# Shaping a minibinder for prefoldin subunit 5

How does a small protein hold an extended strand and a helical surface at once? A strand offers backbone groups that need hydrogen-bond partners, while the helices here mix oily side chains with charged ones. That is the problem posed by probable prefoldin subunit 5 from Drosophila melanogaster.

The target: MAATPSAPAKSEMIDLTKLSPEQLIQIKQEFEQEITNVQDSLSTLHGCQAKYAGSKEALGTFQPNWENRQILVPLTSSMYVPGRVKDLNRFVIDIGTGYYIEKDLEGSKDYFKRRVEYVQEQIEKIEKIHLQKTRFYNSVMSVLEMKQAAAAKLQSQQQSQPAVTQSS

The starting binder, 88 residues long: SFKFTLVLKRKLDDDGEDYFIVKFKDENGNVLEEQELSEEEFIIDDGYLSLTVIFRVKQGDEDSIFAWSVTVPEAELSGEVEIDLRVN

Predicted starting complex, target first:
Amino acid sequence: MAATPSAPAKSEMIDLTKLSPEQLIQIKQEFEQEITNVQDSLSTLHGCQAKYAGSKEALGTFQPNWENRQILVPLTSSMYVPGRVKDLNRFVIDIGTGYYIEKDLEGSKDYFKRRVEYVQEQIEKIEKIHLQKTRFYNSVMSVLEMKQAAAAKLQSQQQSQPAVTQSS
Amino acid sequence: SFKFTLVLKRKLDDDGEDYFIVKFKDENGNVLEEQELSEEEFIIDDGYLSLTVIFRVKQGDEDSIFAWSVTVPEAELSGEVEIDLRVN
């Protein structure tokens, strides 16, 4: 598939004040879902970053005197067996694609450092998207509230019309 | 129907960070609204600038609120970029 070198400049402009309350409600609901999805993505990315940072920190505290130290190795979520640390310079890393890689200590520290940095870049992108969607959503809400208030005022004025026939 | 122009100008602040001056002009060239967009308010990714701006424009006794979504190749941002719009 040939890649398109660039798409031309695109712009779309919408006069929110020309939209009906029904259209505004639909857009509001769509953006509520989009904002929720973005918030969920941010939460997931923060969790991923914390996990990678924790792994990097654990490697930074790794000590040579741990060799042959007895540890508890999980067989199941509720059963552990004693084991011993045998090779302090071989780490098997789950890279999240169903594959594992093996690295020495320094390679492992570098891997997690790069993953933290990558996730930070994604977080920053998603935060900007979140801000843009939130600002648009707030503008839609503002226009919707304005239209609802105008409709309520008009209805109130029509219901109080009988005072027009006031005679002295 | 209306015809408007959006003007985008890329600038650097005192800390060396990019920001944009965004102007919304009527067909006569009058500036109806001007905004500064800081780094958090736009995305430059994969060679494109993406942003969304909201304009409040006074029209007689009421305000109109325009939402404008823009995607522009970064290569086109070497100076001022003018984009003509038609509002249906």

In the starting model, the binder's sixth strand pairs its backbone with target K10, E12, I14 and L16, while its fourth and fifth strands and a nearby loop face the helical stretch from target K125 to V143. Every structure and outcome here comes from computation, and none has been confirmed by experiment.

Each design is made from, and compared with, the best so far, which we call the reference. Changes always name binder residues.

## 1. W68V+S69E+V87A

Does W68V+S69E+V87A impair binding to the target? Yes, predicted binding is severely impaired. In the reference, binder W68 and V87 both rest against target M13, and binder S69 pairs its backbone with target E12. Shrinking two side chains may uncover the methionine, and the new glutamate may repel E12, but the complex is too uncertain to show either. We keep the starting design.

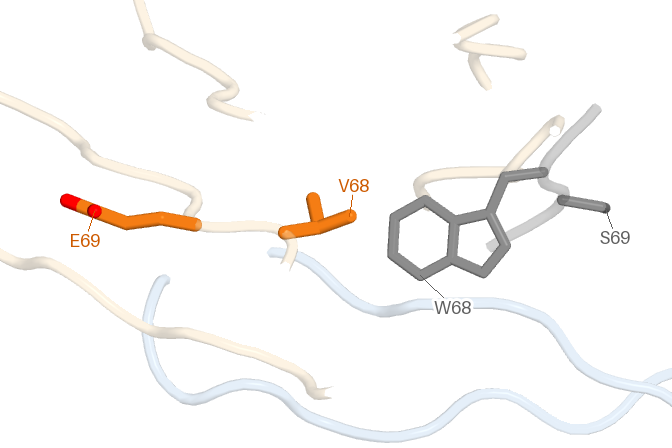
W68V and S69E, with the old binder laid onto the new pose; close-ups show old side chains in gray, new ones in orange and any target residues in blue. In every panel, a dashed line is a polar contact in that particular model; the text follows the consensus of the predictions, so the two can differ.

## 2. F42Y+I54A+R56K

Is F42Y+I54A+R56K predicted to be the better binder? No, it is predicted to be far worse, and the reference stands. Binder F42 and R56 only graze the target, whereas I54, on the fifth strand, lies against target F136 and S139. Alanine would give up much of that contact, which makes it a suspect, although there is no reliable new pose to inspect.

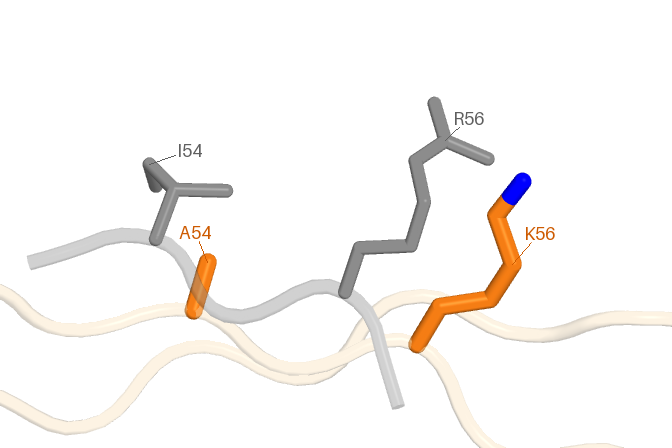
I54A and R56K, with the old binder superimposed on the new pose.

## 3. F24L+L51T+F66E

Could F24L+L51T+F66E give the binder a tighter hold? No, the modelled hold is far looser, so we set it aside. Binder F24 and F66, on the second and sixth strands, both touch target M13, while binder L51 skims target Q132. F66 also meets target D15, so a glutamate there would put acid beside acid and remove a ring from the methionine. This remains inference, since the new binder cannot be placed with confidence.

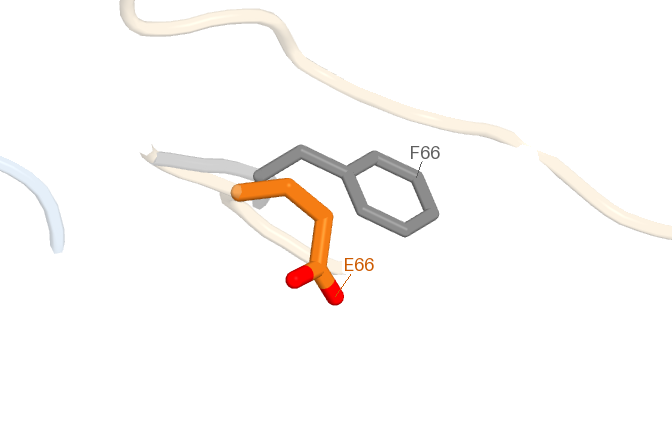
F66E, with the old binder laid onto the new pose.

## 4. E39S+Y48N+S69L

Is E39S+Y48N+S69L an upgrade? No, it is a large predicted downgrade, and the reference stays. There, binder Y48 lies along target S6 and A7 and hydrogen-bonds to the A7 backbone, a reach that asparagine probably lacks. Binder E39 and S69 make backbone hydrogen bonds with target K128 and E12, respectively. Without a dependable new structure, we cannot divide the blame.

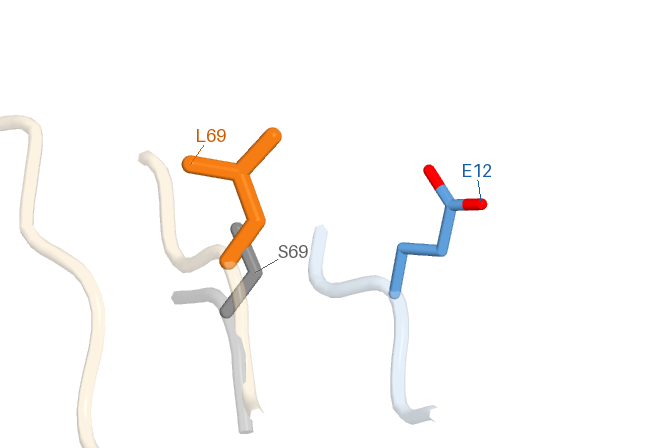
S69L beside target E12.

## 5. S50Y+I54A+S69D

Does S50Y+I54A+S69D compromise recognition of the target? Yes, predicted recognition is badly compromised, and nothing carries forward. Binder S50 hardly meets target Q132, and tyrosine would need much more room. Alanine again shortens the side chain facing target F136, and aspartate brings negative charge near target E12. Any of these could matter, and the model settles on no clear arrangement.

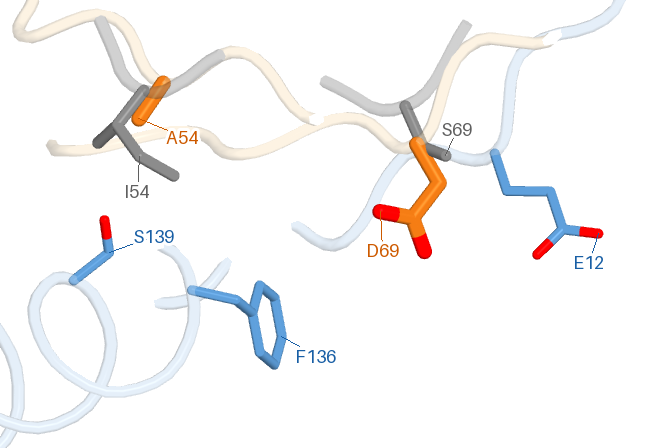
S69D and I54A with target E12, F136 and S139.

## 6. I54V+D63L+S69F

Can you tell whether I54V+D63L+S69F damages the interface? Yes, binding is expected to suffer greatly, so the start remains our reference. Valine trims a carbon from the side chain facing target F136, leucine replaces an acid that brushes target T17, and phenylalanine adds a ring to the pairing strand. The resulting pose is too doubtful for its contacts to explain the loss.

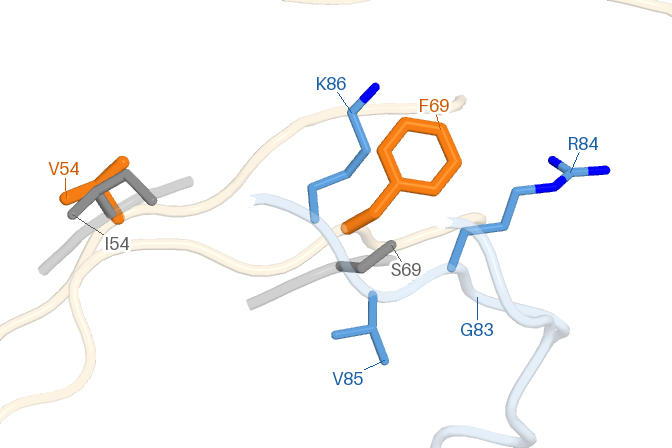
S69F and I54V, with the old binder laid onto the new pose, near target G83, R84, V85 and K86.

## 7. S69F+R86T+V87A

Does S69F+R86T+V87A impair binding? No, it improves predicted binding and becomes the reference. Binder F69 keeps the backbone bond that serine makes with target E12, and now also presses against target E12, I14 and F136. One ring thus touches both strand and helix, plausibly burying hydrophobic surface between them. On the binder's seventh strand, T86 grazes target M13, where R86 has no steady contact, and A87 still reaches that methionine.

Notice that S69F and V87A have each appeared in a losing design. A result belongs to the whole combination, so even this appealing ring cannot take sole credit.

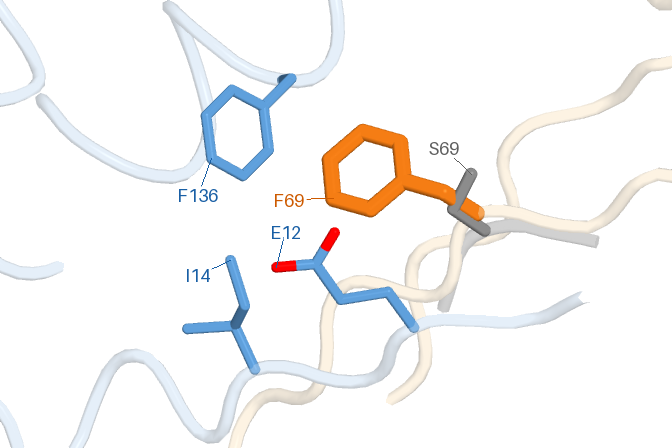
S69F with target E12, I14 and F136.

## 8. I54V+I65V+F66K

Is I54V+I65V+F66K predicted to be the better binder? No, it is predicted worse, and design 7 remains the reference. Binder V54 loses isoleucine's contact with target F136 and scarcely reaches target S139. Binder V65 preserves the backbone pairing with target L16. Binder K66 gains a salt bridge to target D15 but sits near the like charge of target K18. Elsewhere, binder Y48 loses its hydrogen bond to target A7. Lost contacts and repulsion may together outweigh the gains.

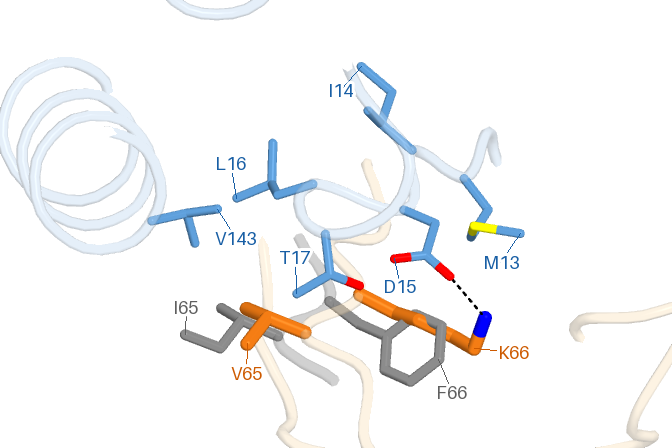
I65V and F66K with target M13 through T17 and V143.

## 9. F4Y+E40S+I83L

Could F4Y+E40S+I83L tighten the binder's hold? Yes, the computed hold is tighter, and all three changes carry forward. Binder Y4, on the first strand, meets target M13 just as phenylalanine does. In the binder's loop, S40 largely gives up glutamate's contact with target L131, and on its seventh strand L83 touches target A9 more lightly than isoleucine. These contacts do not explain the improvement.

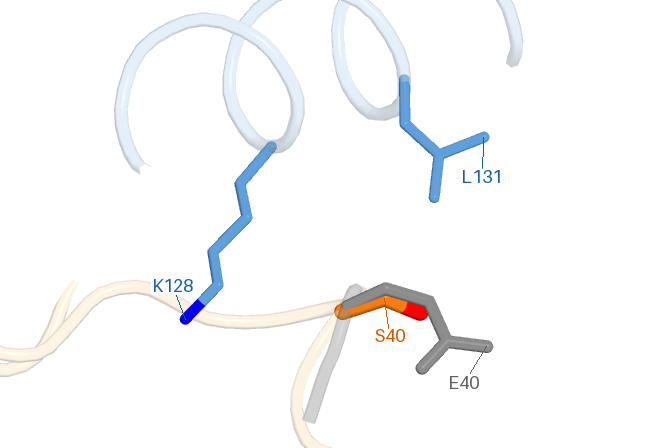
E40S with target K128 and L131.

## 10. E39P+S64T+F66Y

Is E39P+S64T+F66Y an upgrade? No, it is a predicted downgrade, so we stay with design 9. Binder P39 retains the backbone bond to target K128, binder T64 stays marginal, and binder Y66 still covers target M13 and D15. Other contacts come and go, including a lost hydrogen bond from binder I65 to target T17. Proline may strain the loop, or the tyrosine hydroxyl may be costly to bury, but the contacts give no clear cause.

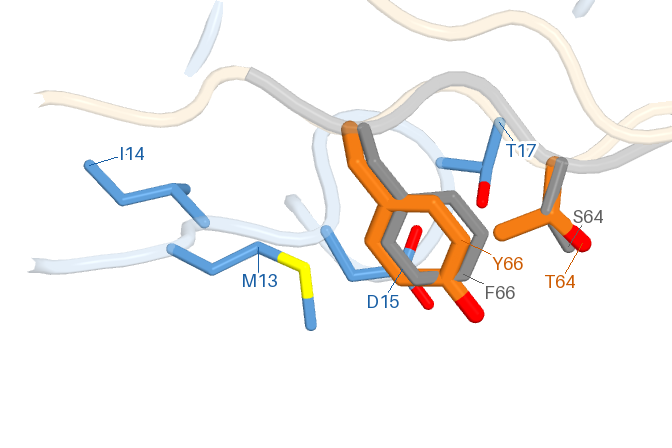
F66Y and S64T with target M13, I14, D15 and T17.

## 11. I65K+W68Y+L85F

Does I65K+W68Y+L85F compromise recognition? Yes, modelled recognition falls sharply, and the reference is unchanged. There, binder I65 leans on target V143, a hydrophobic partner ill suited to lysine's charge. Binder W68 and L85 both adjoin target S11 and M13, so reshaping them together could disturb that fit. No trustworthy pose emerges to test either idea.

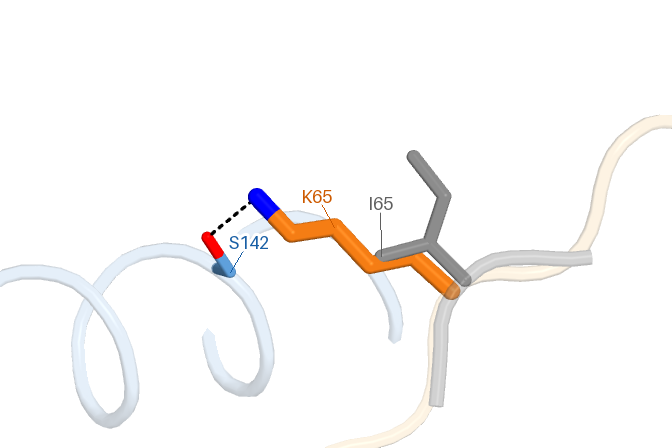
I65K near target S142, with the old binder laid onto the new pose.

## 12. T52L+I65Y+V70Q

Would you say that T52L+I65Y+V70Q damages the interface? Yes, binding is predicted to suffer, and we keep design 9. Yet each new side chain adds contacts. Binder L52 reaches target F136 as well as Q132, binder Y65 extends beyond target V143 to M146, and binder Q70 hydrogen-bonds to target K10 and S11, which valine only brushes. Meanwhile, binder L85 loses contact with target S11 and M13. That loss, or the cost of stripping water from glutamine, may outweigh the additions.

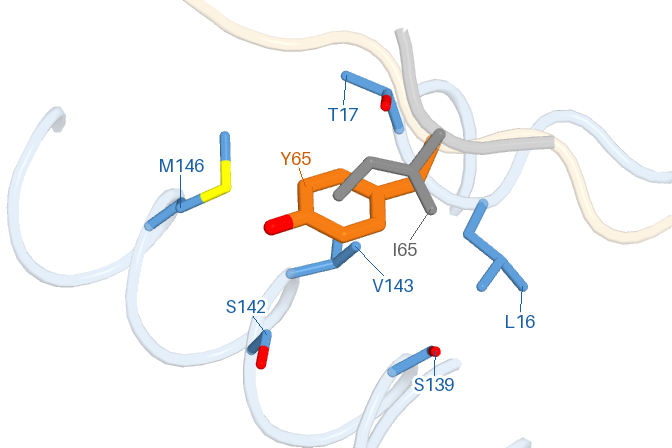
I65Y among target L16, T17, S139, S142, V143 and M146.

## 13. S40E+E41S+T52I

Does S40E+E41S+T52I impair binding? No, predicted binding improves, giving us a new reference. Binder E40 returns and recovers its contact with target L131. Binder S41 trades glutamate's salt bridge to target R135 for a hydrogen bond, keeping the backbone bond to target Q132. Binder I52 adds target F136 to threonine's contact with Q132, and binder F69 now meets target F31. Fuller hydrophobic cover of F136 is a reasonable explanation, though leucine reaches the same ring in design 12 without rescuing it.

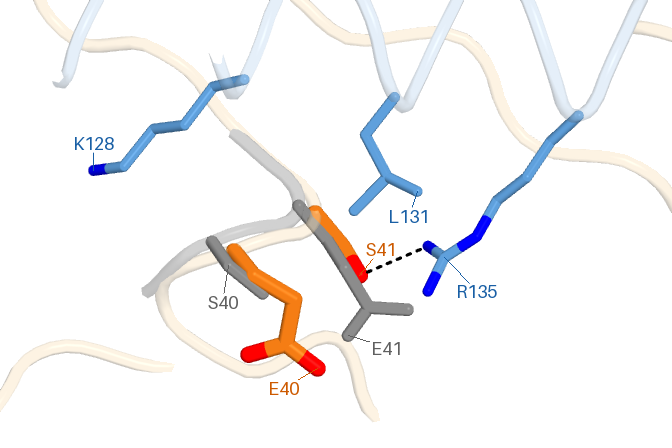
E41S and S40E with target K128, L131 and R135.

## 14. I54G+F66K+P73M

Is I54G+F66K+P73M predicted to be the better binder? No, it is predicted far worse, and the reference holds. Glycine removes the side chain that meets target F136 and tends to destabilize strands. Lysine replaces the ring over target M13, and methionine replaces a rigid proline beside target P8 and A9. All are plausible liabilities, but the binder's placement is too uncertain to separate them.

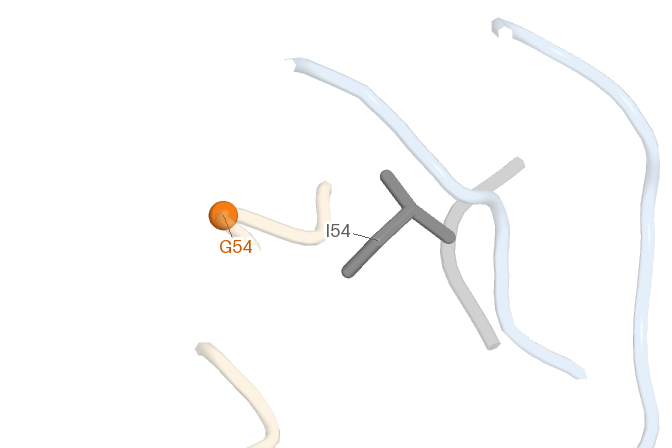
I54G, with the old binder superimposed on the new pose.

## What does this target want?

Design 13 is the best overall, with a confidently modelled interface and far better predicted binding than the start. It carries F4Y+E41S+T52I+S69F+I83L+R86T+V87A.

Its sequence: SFKYTLVLKRKLDDDGEDYFIVKFKDENGNVLEEQELSEESFIIDDGYLSLIVIFRVKQGDEDSIFAWFVTVPEAELSGEVELDLTAN

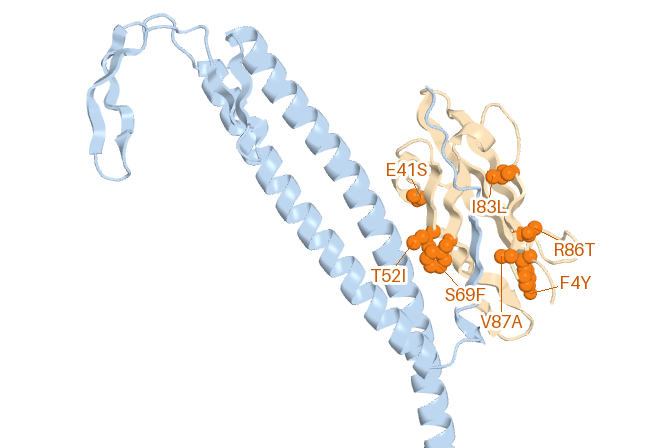
The whole final complex, with the target pale blue, the binder pale orange and side chains that differ from the start as orange spheres.

The predictions favor a binder strand whose positions 65, 67, 69 and 71 pair with the backbone of target L16, I14, E12 and K10. Around it they favor two hydrophobic clusters: binder I52, I54, A67 and aromatic F69 against target F136, and binder aromatics Y4, F66 and W68, with small A87, against target M13. At the polar edge, the favored design sets acidic E39 and D45 against target K128 and K125, and uses S41 and Y48 to hydrogen-bond with target R135 and A7.

What should we avoid? Every design that shrinks binder I54, replaces I65, F66 or W68, or puts an acid at position 69 is predicted to bind worse. Those changes always come with others, so treat them as warnings about each position. On balance, the predictions favor preserving the strand pairing and filling in hydrophobic contact beside it, while an extra salt bridge or hydrogen bond guarantees nothing.